How can a small protein grip a surface where acidic and basic side chains lie beside oily patches and exposed backbone? Polar groups give up water on binding and need new partners, while nonpolar groups need a close fit. Here the surface belongs to a RelE/ParE family toxin from a type II toxin-antitoxin system, and the binder is a nanobody. Every structure and binding effect described is a computational prediction, with nothing measured by experiment.

Target: MSTDDTAVAIFHSEAEREIGRLDATDSNDALTAIINCLSHPVPESVIEKGYENCKELQQLRQGDLRLYVTLVTDIPDYTVLWVFAVKKHRYRNLQKFDARACGKVRALREISSDEIEGYLQRNEALTLEKLRQTREKL

Starting binder: QVQLQESGGGLVQPGGSLRLSCAASGSTSGILLRGWYRQVPGKERELVATINRGGSTKFADSARGRFTISRGNAKNTVYLQMNNLKPEDTAVYYCWSLSLHSPAEGTWGQGTQVTVSS

Predicted structure:
């Protein structure tokens, strides 16, 4: 992916609450997984493949944590990682996903550069710099 | 935007107790940590205690064993129970939060004075 892109994460409210419930080590790991993905020269390479019935729903793994995400790299000037959920559990084989939930994931991938600018203005999208600074305080 | 309001400060004798409260309002869904810092004039603010959404806590060495931090139920309120207070605990105590939607240094309340003096 272009190194000129601004990399941002956008969190669903469920993921925000879940990260807040993790202990310091695990919450650090959650942010680390996101940072490593967004700072990687090829962010797609660290994303685990999606589900058979919803390829847009993807995963990041860090230790025992699973982050449920969708990575969007085809937006001008931006690379966006949506973070839907963060779980600390044994792997479960989720080979199917509700079609309605998958439709919501697909819709979120249609985000435009203007919409991202709006998220940034409202502090609802986090840059790599913000992610690193937030992690430092966890 | 998160707004923080402290209460409960005051004058207390050595060995006494105080309970500080901090109410949060505004966009609280993204808050990762809540807590308390304190500041003595001429020195940097120092961490006293934090609590996350799951109830896990962290304490400065000076506070461990004497102070307790807890969450209120649905009121978005955090409490700092300070027991066995010493003159060196005298400071302005600031409620603090760290949020995904705020500046990375966190958000501060206005501060409440705690004075421990005989």
């Amino acid at each position: 992916m272009s190194t000129d892109d601004t990399a941002v994460a956008i969190f669903h409210s469920e993921a925000e609450r879940e990260i807040g419930r993790l202990d310091a080590t695990d919450s650090n790991d959650a942010l680390t997984a996101i940072i490593n993905c967004l700072s990687h020269p090829v962010p797609e390479s660290v994303i685990e493949k999606g589900y058979e019935n919803c390829k847009e729903l993807q995963q990041l793994r860090q230790g025992d944590l699973r982050l449920y995400v969708t990575l969007v790299t085809d937006i001008p000037d931006y690379t966006v990682l949506w973070v839907f959920a963060v779980k600390k559990h044994r792997y479960r084989n989720l080979q199917k996903f509700d079609a309605r939930a998958c439709g919501k994931v697909r819709a979120l991938r249609e985000i435009s550069s203007d919409e991202i600018e709006g998220y940034l203005q409202r502090n609802e999208a986090l840059t790599l710099e913000k992610l690193r600074q937030t992690r430092e305080k966890l | 935007q998160v707004q923080l309001q402290e209460s409960g400060g005051g004058l207390v004798q050595p060995g006494g107790s105080l309970r500080l409260s901090c109410a949060a309002s505004g966009s609280t869904s993204g808050i990762l940590l809540r807590g308390w810092y304190r500041q003595v004039p001429g020195k940097e603010r120092e961490l006293v205690a934090t609590i996350n959404r799951g109830g896990s806590t962290k304490f400065a060495d000076s506070a461990r064993g004497r102070f307790t931090i807890s969450r209120g139920n649905a009121k978005n309120t955090v409490y700092l129970q300070m027991n066995n207070l010493k003159p060196e605990d005298t400071a302005v105590y600031y409620c603090w939060s760290l949020s995904l939607h705020s500046p990375a240094e966190g958000t501060w309340g206005q501060g409440t004075q705690v004075t421990v003096s005989s």

Numbering runs sequentially along each chain, not by an antibody scheme. The binder's three recognition loops are CDR1, CDR2 and CDR3. Each mutant is built on and compared with the template, the best design so far, which is initially the starting binder.

## Mutant 1: S29E

Problem: True or false: S29E weakens predicted binding to the target.

Solution: False; predicted binding barely shifts. In CDR1, serine hydrogen-bonds to target E16, whereas glutamate packs against neighboring R17 and forms a salt bridge with it. Meanwhile, binder N52, R53 and H101 lose hydrogen bonds to the target backbone, which may cancel any gain. The template stays.

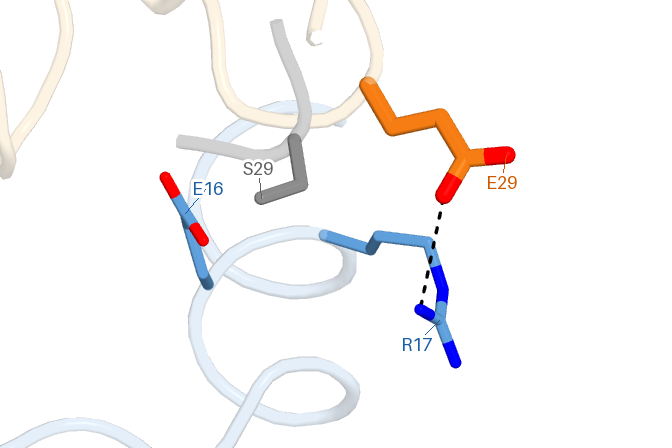
S29E beside target E16 and R17, with the old side chain gray, the new one orange and target residues blue. Dashes in these pictures mark polar contacts in a single prediction; the text counts only contacts that most of the models share.

## Mutant 2: A104D/E105W

Problem: Is A104D/E105W expected to increase affinity for the target?

Solution: No; a large decrease is expected. In the template's CDR3, A104 rests against target Q133 and E105 only grazes K137. The mutant cannot be placed reliably on the target. Added charge or bulk could disrupt the fit against this helix, but neither swap can be blamed alone. Both are dropped.

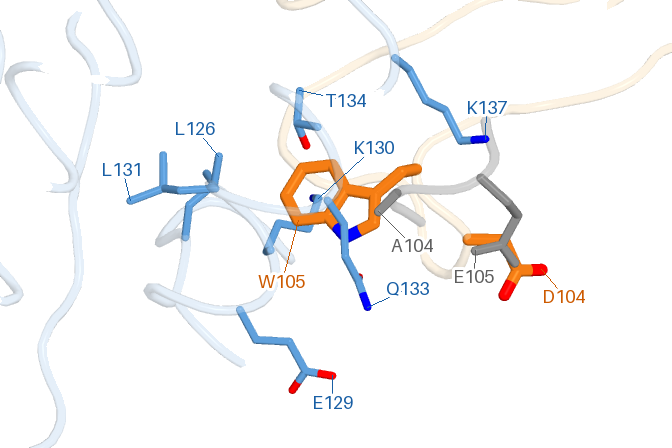
A104D/E105W laid onto the template's pose, with target residues including K130, Q133, T134 and K137.

## Mutant 3: R53Q/G54V

Problem: If we swap in R53Q/G54V, does the modelled binder hold on any differently?

Solution: Yes, it is predicted to hold on better. In CDR2, R53 packs against target G20 and R21 and shares a backbone hydrogen bond with G20. Glutamine still packs and hydrogen-bonds at G20, while valine reaches target D23, giving a side-chain contact that glycine cannot. Binder N52 loses its bond to the backbone of target L22. Added packing, or less positive charge near R21, could explain the gain. The pair enters the template together.

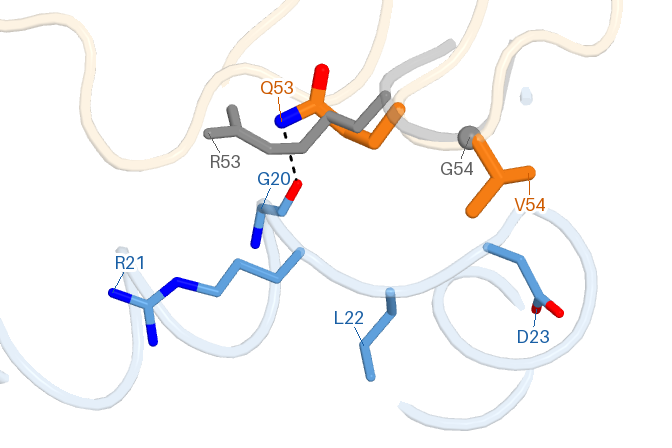
R53Q/G54V near target G20, R21, L22 and D23, with the old binder laid onto the new pose.

## Mutant 4: L100K/H101Y

Problem: True or false: L100K/H101Y makes the nanobody a weaker binder in the prediction.

Solution: True, it is predicted to be far weaker. In CDR3, L100 packs against target F11 and E16, while H101 hydrogen-bonds to E16 and the backbone of N123. With both replaced, no dependable binding arrangement emerges. Lysine may put charge where a nonpolar group is needed, or tyrosine may be too large. Neither is kept.

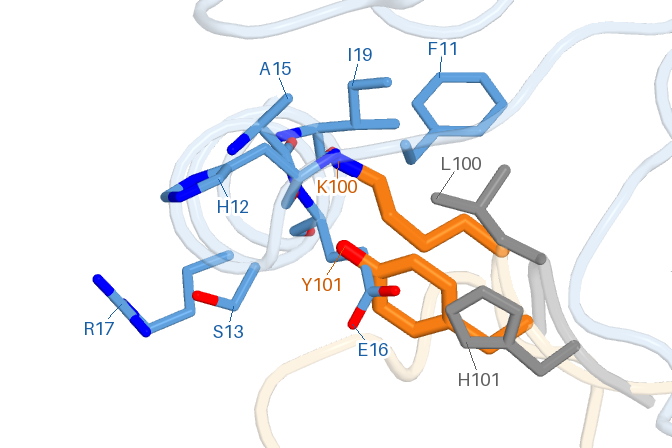
L100K/H101Y laid onto the template's pose, with target residues including F11, S13, E16 and I19.

## Mutant 5: S56D

Problem: Is S56D expected to raise the binder's affinity?

Solution: Yes, a large increase is expected. This CDR2 serine has no lasting contact with the target, but aspartate hydrogen-bonds to the backbone of target A24. It also sits near target D23, a like charge that ought to repel it. A carboxylate is a good acceptor for a backbone NH, which may outweigh the repulsion. D56 joins the template.

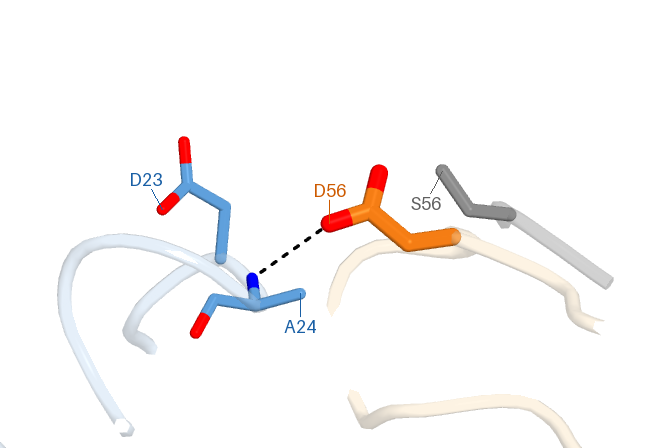
S56D beside target D23 and A24.

## Mutant 6: K58L/L100S

Problem: If we swap in K58L/L100S, does the predicted hold on the target change?

Solution: Yes, the modelled binder loses much of its hold. K58 in CDR2 hydrogen-bonds to the backbone of target L138, and L100 packs against target F11, E16 and L126. The mutant's position on the target becomes uncertain. Leucine lacks lysine's donor group and serine offers little nonpolar surface, so either swap could contribute. The template stands.

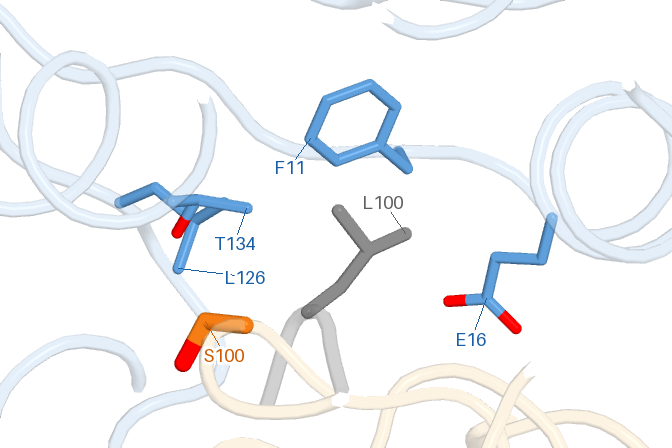
The L100S swap with target F11, E16, L126 and T134.

## Mutant 7: V54M/D56N

Problem: True or false: V54M/D56N weakens modelled binding.

Solution: True, predicted binding is much weaker. Binder V54 lies against target R21, L22 and D23, but methionine keeps only R21 and L22. Asparagine at 56 loses the hydrogen bond to target A24 and merely brushes that loop. Both changes plausibly loosen CDR2, and both are discarded.

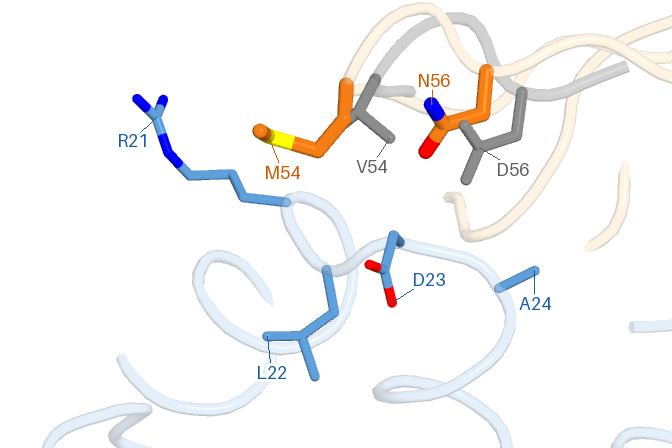
V54M/D56N with target R21, L22, D23 and A24.

## Mutant 8: S29D

Problem: Is S29D expected to increase affinity?

Solution: No; little change is expected. Aspartate gives up serine's hydrogen bond to target E16 and scarcely reaches E16 or R17. Binder V54 also slips off target R21. Since glutamate made little difference either, the serine's bond seems dispensable. The template is unchanged.

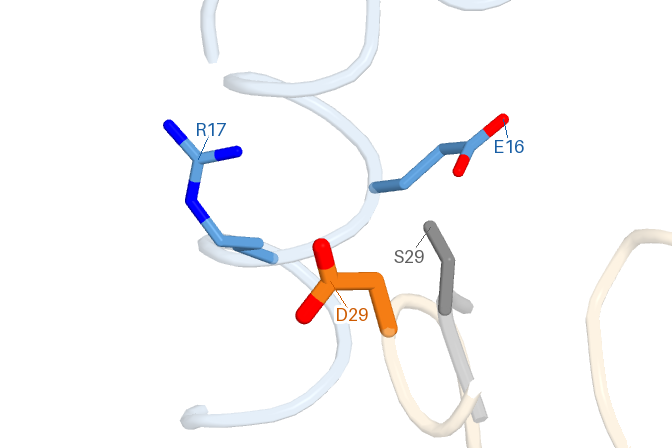
S29D near target E16 and R17.

## Mutant 9: D56R

Problem: If we swap in D56R, does the modelled binder grip any differently?

Solution: Yes, its predicted grip is far poorer. Arginine might seem a natural partner for target D23, yet it makes no persistent contact, and the bond to A24 disappears. Binder V54 loses its packing against target R21 and L22, as does binder L33 against L138. An opposite charge apparently cannot replace a well-placed acceptor. D56 stays.

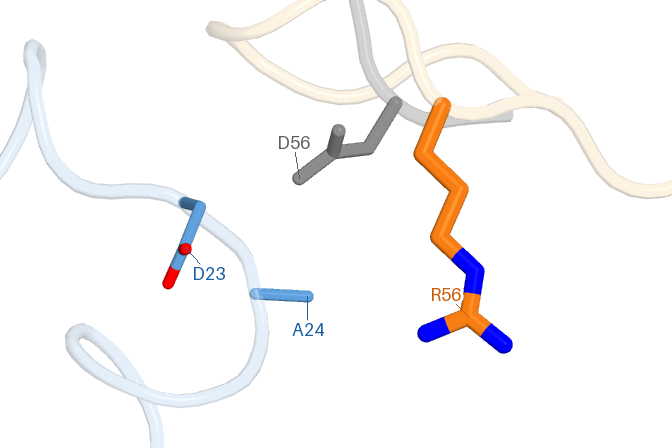
D56R beside target D23 and A24.

## Mutant 10: S102N

Problem: True or false: S102N is predicted to make a weaker binder.

Solution: True, predicted binding weakens. The backbones of binder S102 and L100 both hydrogen-bond to target K130. With asparagine, both bonds vanish, leaving position 102 only a glancing contact with target N123. The larger side chain may shift the CDR3 backbone, so a swap can cost bonds that the side chain never makes itself. Serine is retained.

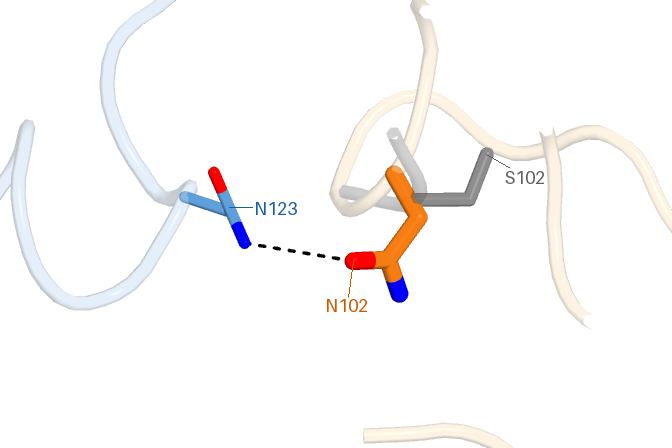
S102N near target N123.

## Mutant 11: H101Q

Problem: Is H101Q expected to improve affinity for the target?

Solution: No; about the same affinity is expected. Glutamine preserves histidine's hydrogen bond and packing with target E16, and trades the bond to N123's backbone for packing against E124. Binder S29 loses its bond to E16, and V54 its contact with R21. Glutamine seems an adequate stand-in as a donor, but the template keeps histidine.

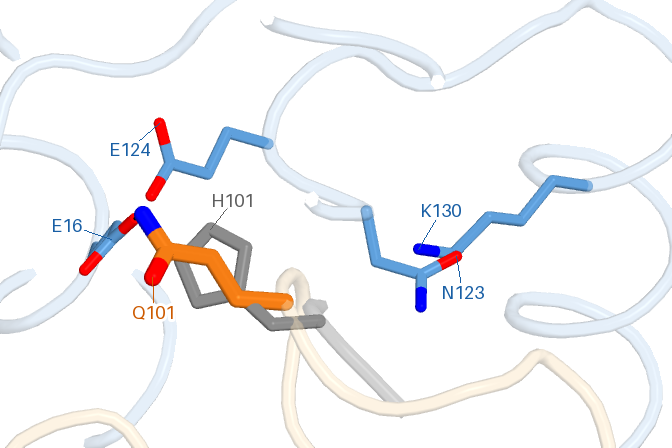
H101Q among target E16, N123, E124 and K130.

## Mutant 12: D56L

Problem: If we swap in D56L, is the binder predicted to hold on differently?

Solution: Yes, it loses some hold in the model. Leucine removes the like-charge pairing and packs against target D23, but its side chain cannot hydrogen-bond to A24. Binder V54 also loses contact with target L22. Packing seems a poor exchange for that bond, and the swap is dropped.

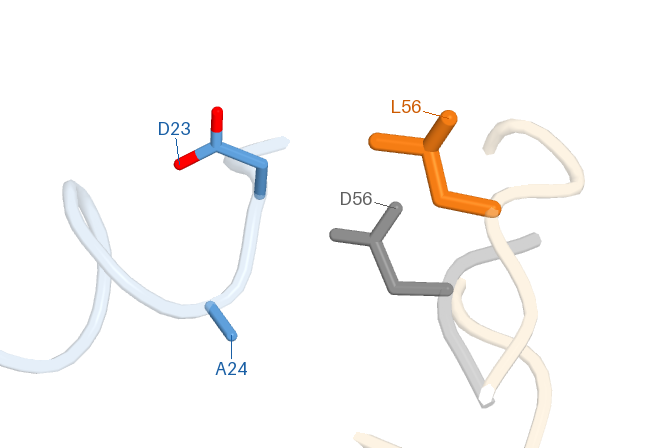
D56L beside target D23 and A24.

## Mutant 13: D56N

Problem: True or false: D56N alone weakens predicted binding.

Solution: True, it is predicted to be weaker. Asparagine is nearly aspartate's shape, yet it hardly meets target D23 or A24 and fails to keep the backbone bond. This suggests that the charged acceptor matters beyond its size. The loss is smaller than with V54M/D56N, implying that methionine at 54 adds its own cost in that pair. The template stays.

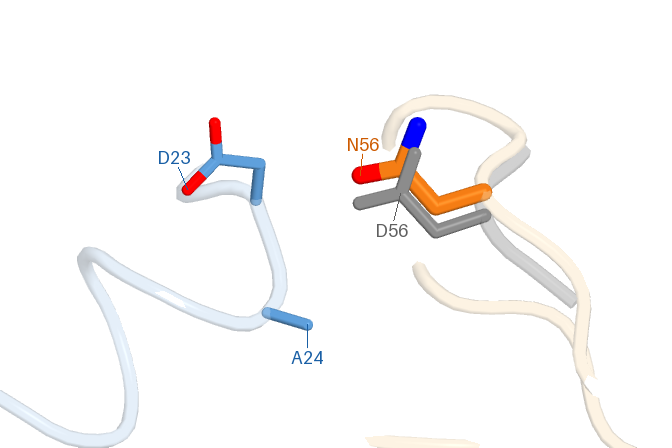
D56N beside target D23 and A24.

## Mutant 14: D56M

Problem: Is D56M expected to strengthen binding?

Solution: No; a decrease is expected. Like leucine, methionine lies against target D23 and forfeits the hydrogen bond to A24. A more flexible nonpolar chain appears to be no better a substitute, so aspartate remains.

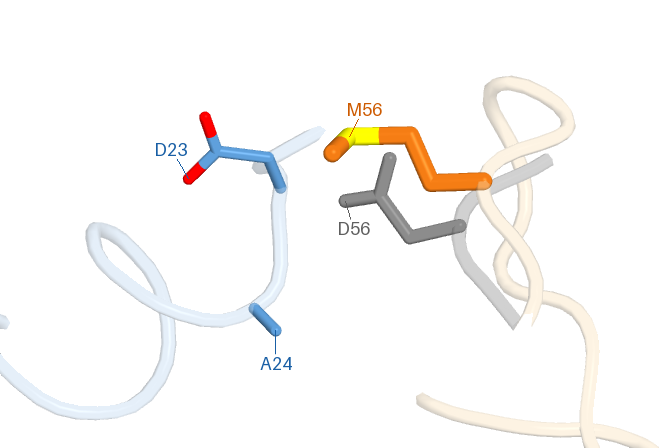
D56M beside target D23 and A24.

## Mutant 15: V54G/H101R

Problem: If we swap in V54G/H101R, does the computed hold change?

Solution: Yes, the predicted hold loosens. Glycine surrenders valine's packing along target R21 to D23, and binder D56 loses its bond to A24. Arginine forms a salt bridge with target E16 but lacks histidine's bond to N123, and binder S29 shifts from E16 to R17. New contacts from binder Q53 to target G20 and binder L100 to target I19 do not make up the difference. A loosened CDR2 is a plausible cause, though the swaps are not separated. Neither is kept.

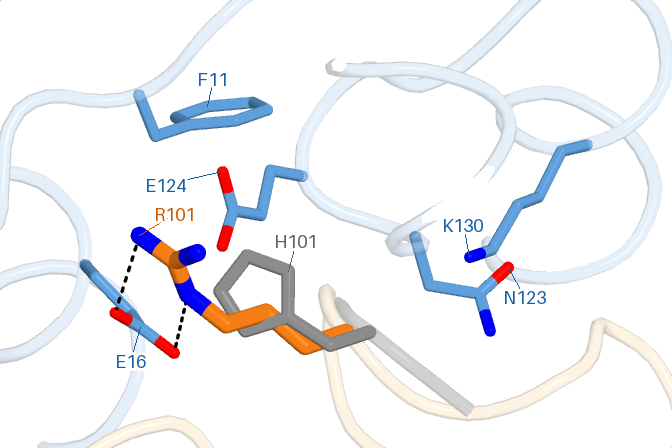
The H101R swap with target F11, E16, N123, E124 and K130.

## Mutant 16: L100D

Problem: True or false: L100D lowers the predicted affinity.

Solution: True, it falls sharply in the prediction, and no trustworthy docked arrangement is found. Aspartate would replace leucine's packing against target F11 and L126 with a charge, close to acidic E16. This single swap shows that position 100 matters by itself and, together with the lysine and serine mutants, suggests a need for nonpolar bulk. Leucine stays.

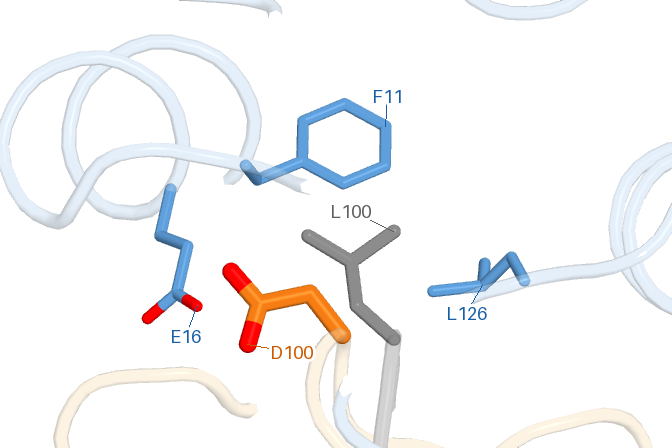
L100D laid onto the template's pose, with target F11, E16 and L126.

## Mutant 17: G30K

Problem: Is G30K expected to increase the binder's affinity?

Solution: Yes, an increase is expected. This CDR1 glycine only skims target E16. Lysine packs against target S13 and E16, hydrogen-bonds to S13 and forms a salt bridge with E16. Binder S29 trades its E16 bond for packing against R17, and V54 loses contact with R21. Lysine's new contacts seem to outweigh these losses and its nearness to positively charged R17. K30 joins the template.

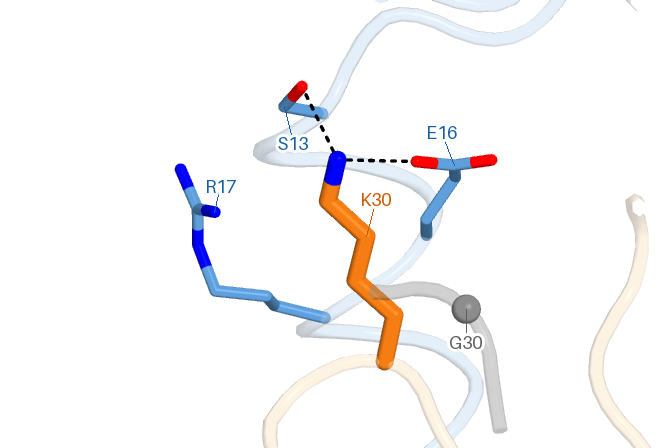
G30K with target S13, E16 and R17.

## Mutant 18: D56S

Problem: If we swap in D56S, does the modelled binder hold on any differently?

Solution: Yes, it is predicted to lose much of its hold. Restoring serine removes both the hydrogen bond and the packing at target A24, and binder K30 loses its contacts with target S13. Serine is probably too short to anchor CDR2, and K30 does not make up for it. The template keeps D56.

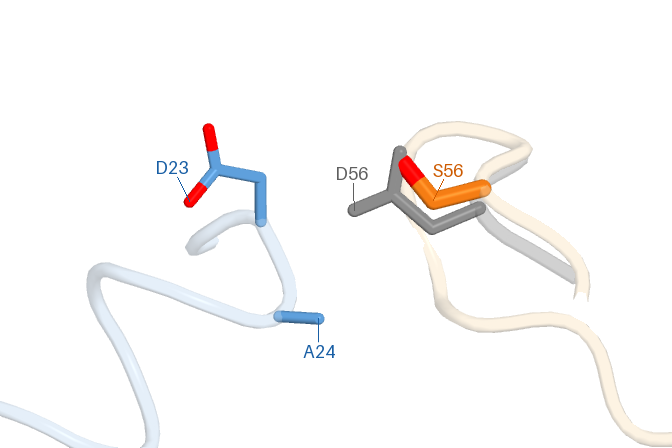
D56S beside target D23 and A24.

## The resulting design

The best design carries G30K/R53Q/G54V/S56D. It is predicted to bind far better than the starting nanobody, with a confidently modelled interface.

Final binder: QVQLQESGGGLVQPGGSLRLSCAASGSTSKILLRGWYRQVPGKERELVATINQVGDTKFADSARGRFTISRGNAKNTVYLQMNNLKPEDTAVYYCWSLSLHSPAEGTWGQGTQVTVSS

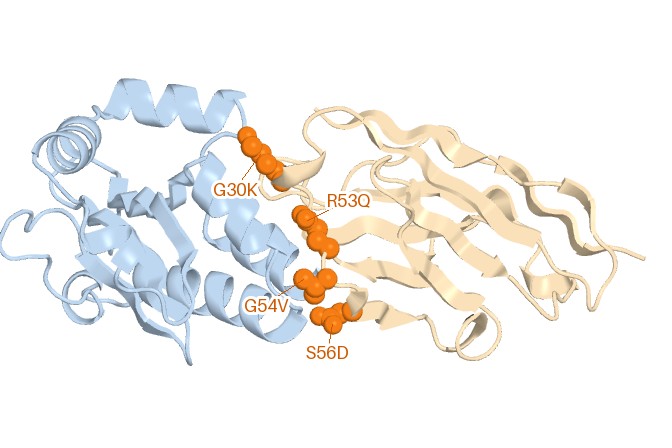
The whole final complex, with the target pale blue, the binder pale orange and the side chains that differ from the start as orange spheres.

## What this target wants

In CDR3, the predictions favor a nonpolar leucine at binder position 100, against target F11 and L126. They favor a small serine at 102, which preserves the backbone bonds to target K130, and a hydrogen-bond donor for target E16 at 101, where histidine and glutamine do about equally well. Binder L32, W96 and L98 add packing against target I19, T134, K137 and L138, though none is varied here.

In CDR2, the predictions favor aspartate at 56, bonded to the backbone of target A24 despite nearby D23, along with the Q53/V54 pair against target G20 to D23. In CDR1, they favor lysine at 30, reaching target S13 and E16, while position 29 tolerates serine or either acid.

They disfavor polar or charged replacements for L100, asparagine at 102, the A104D/E105W pair and every tested alternative to D56. At this site, the modelled gains seem to depend more on where a side chain can reach than on simply matching nearby charges.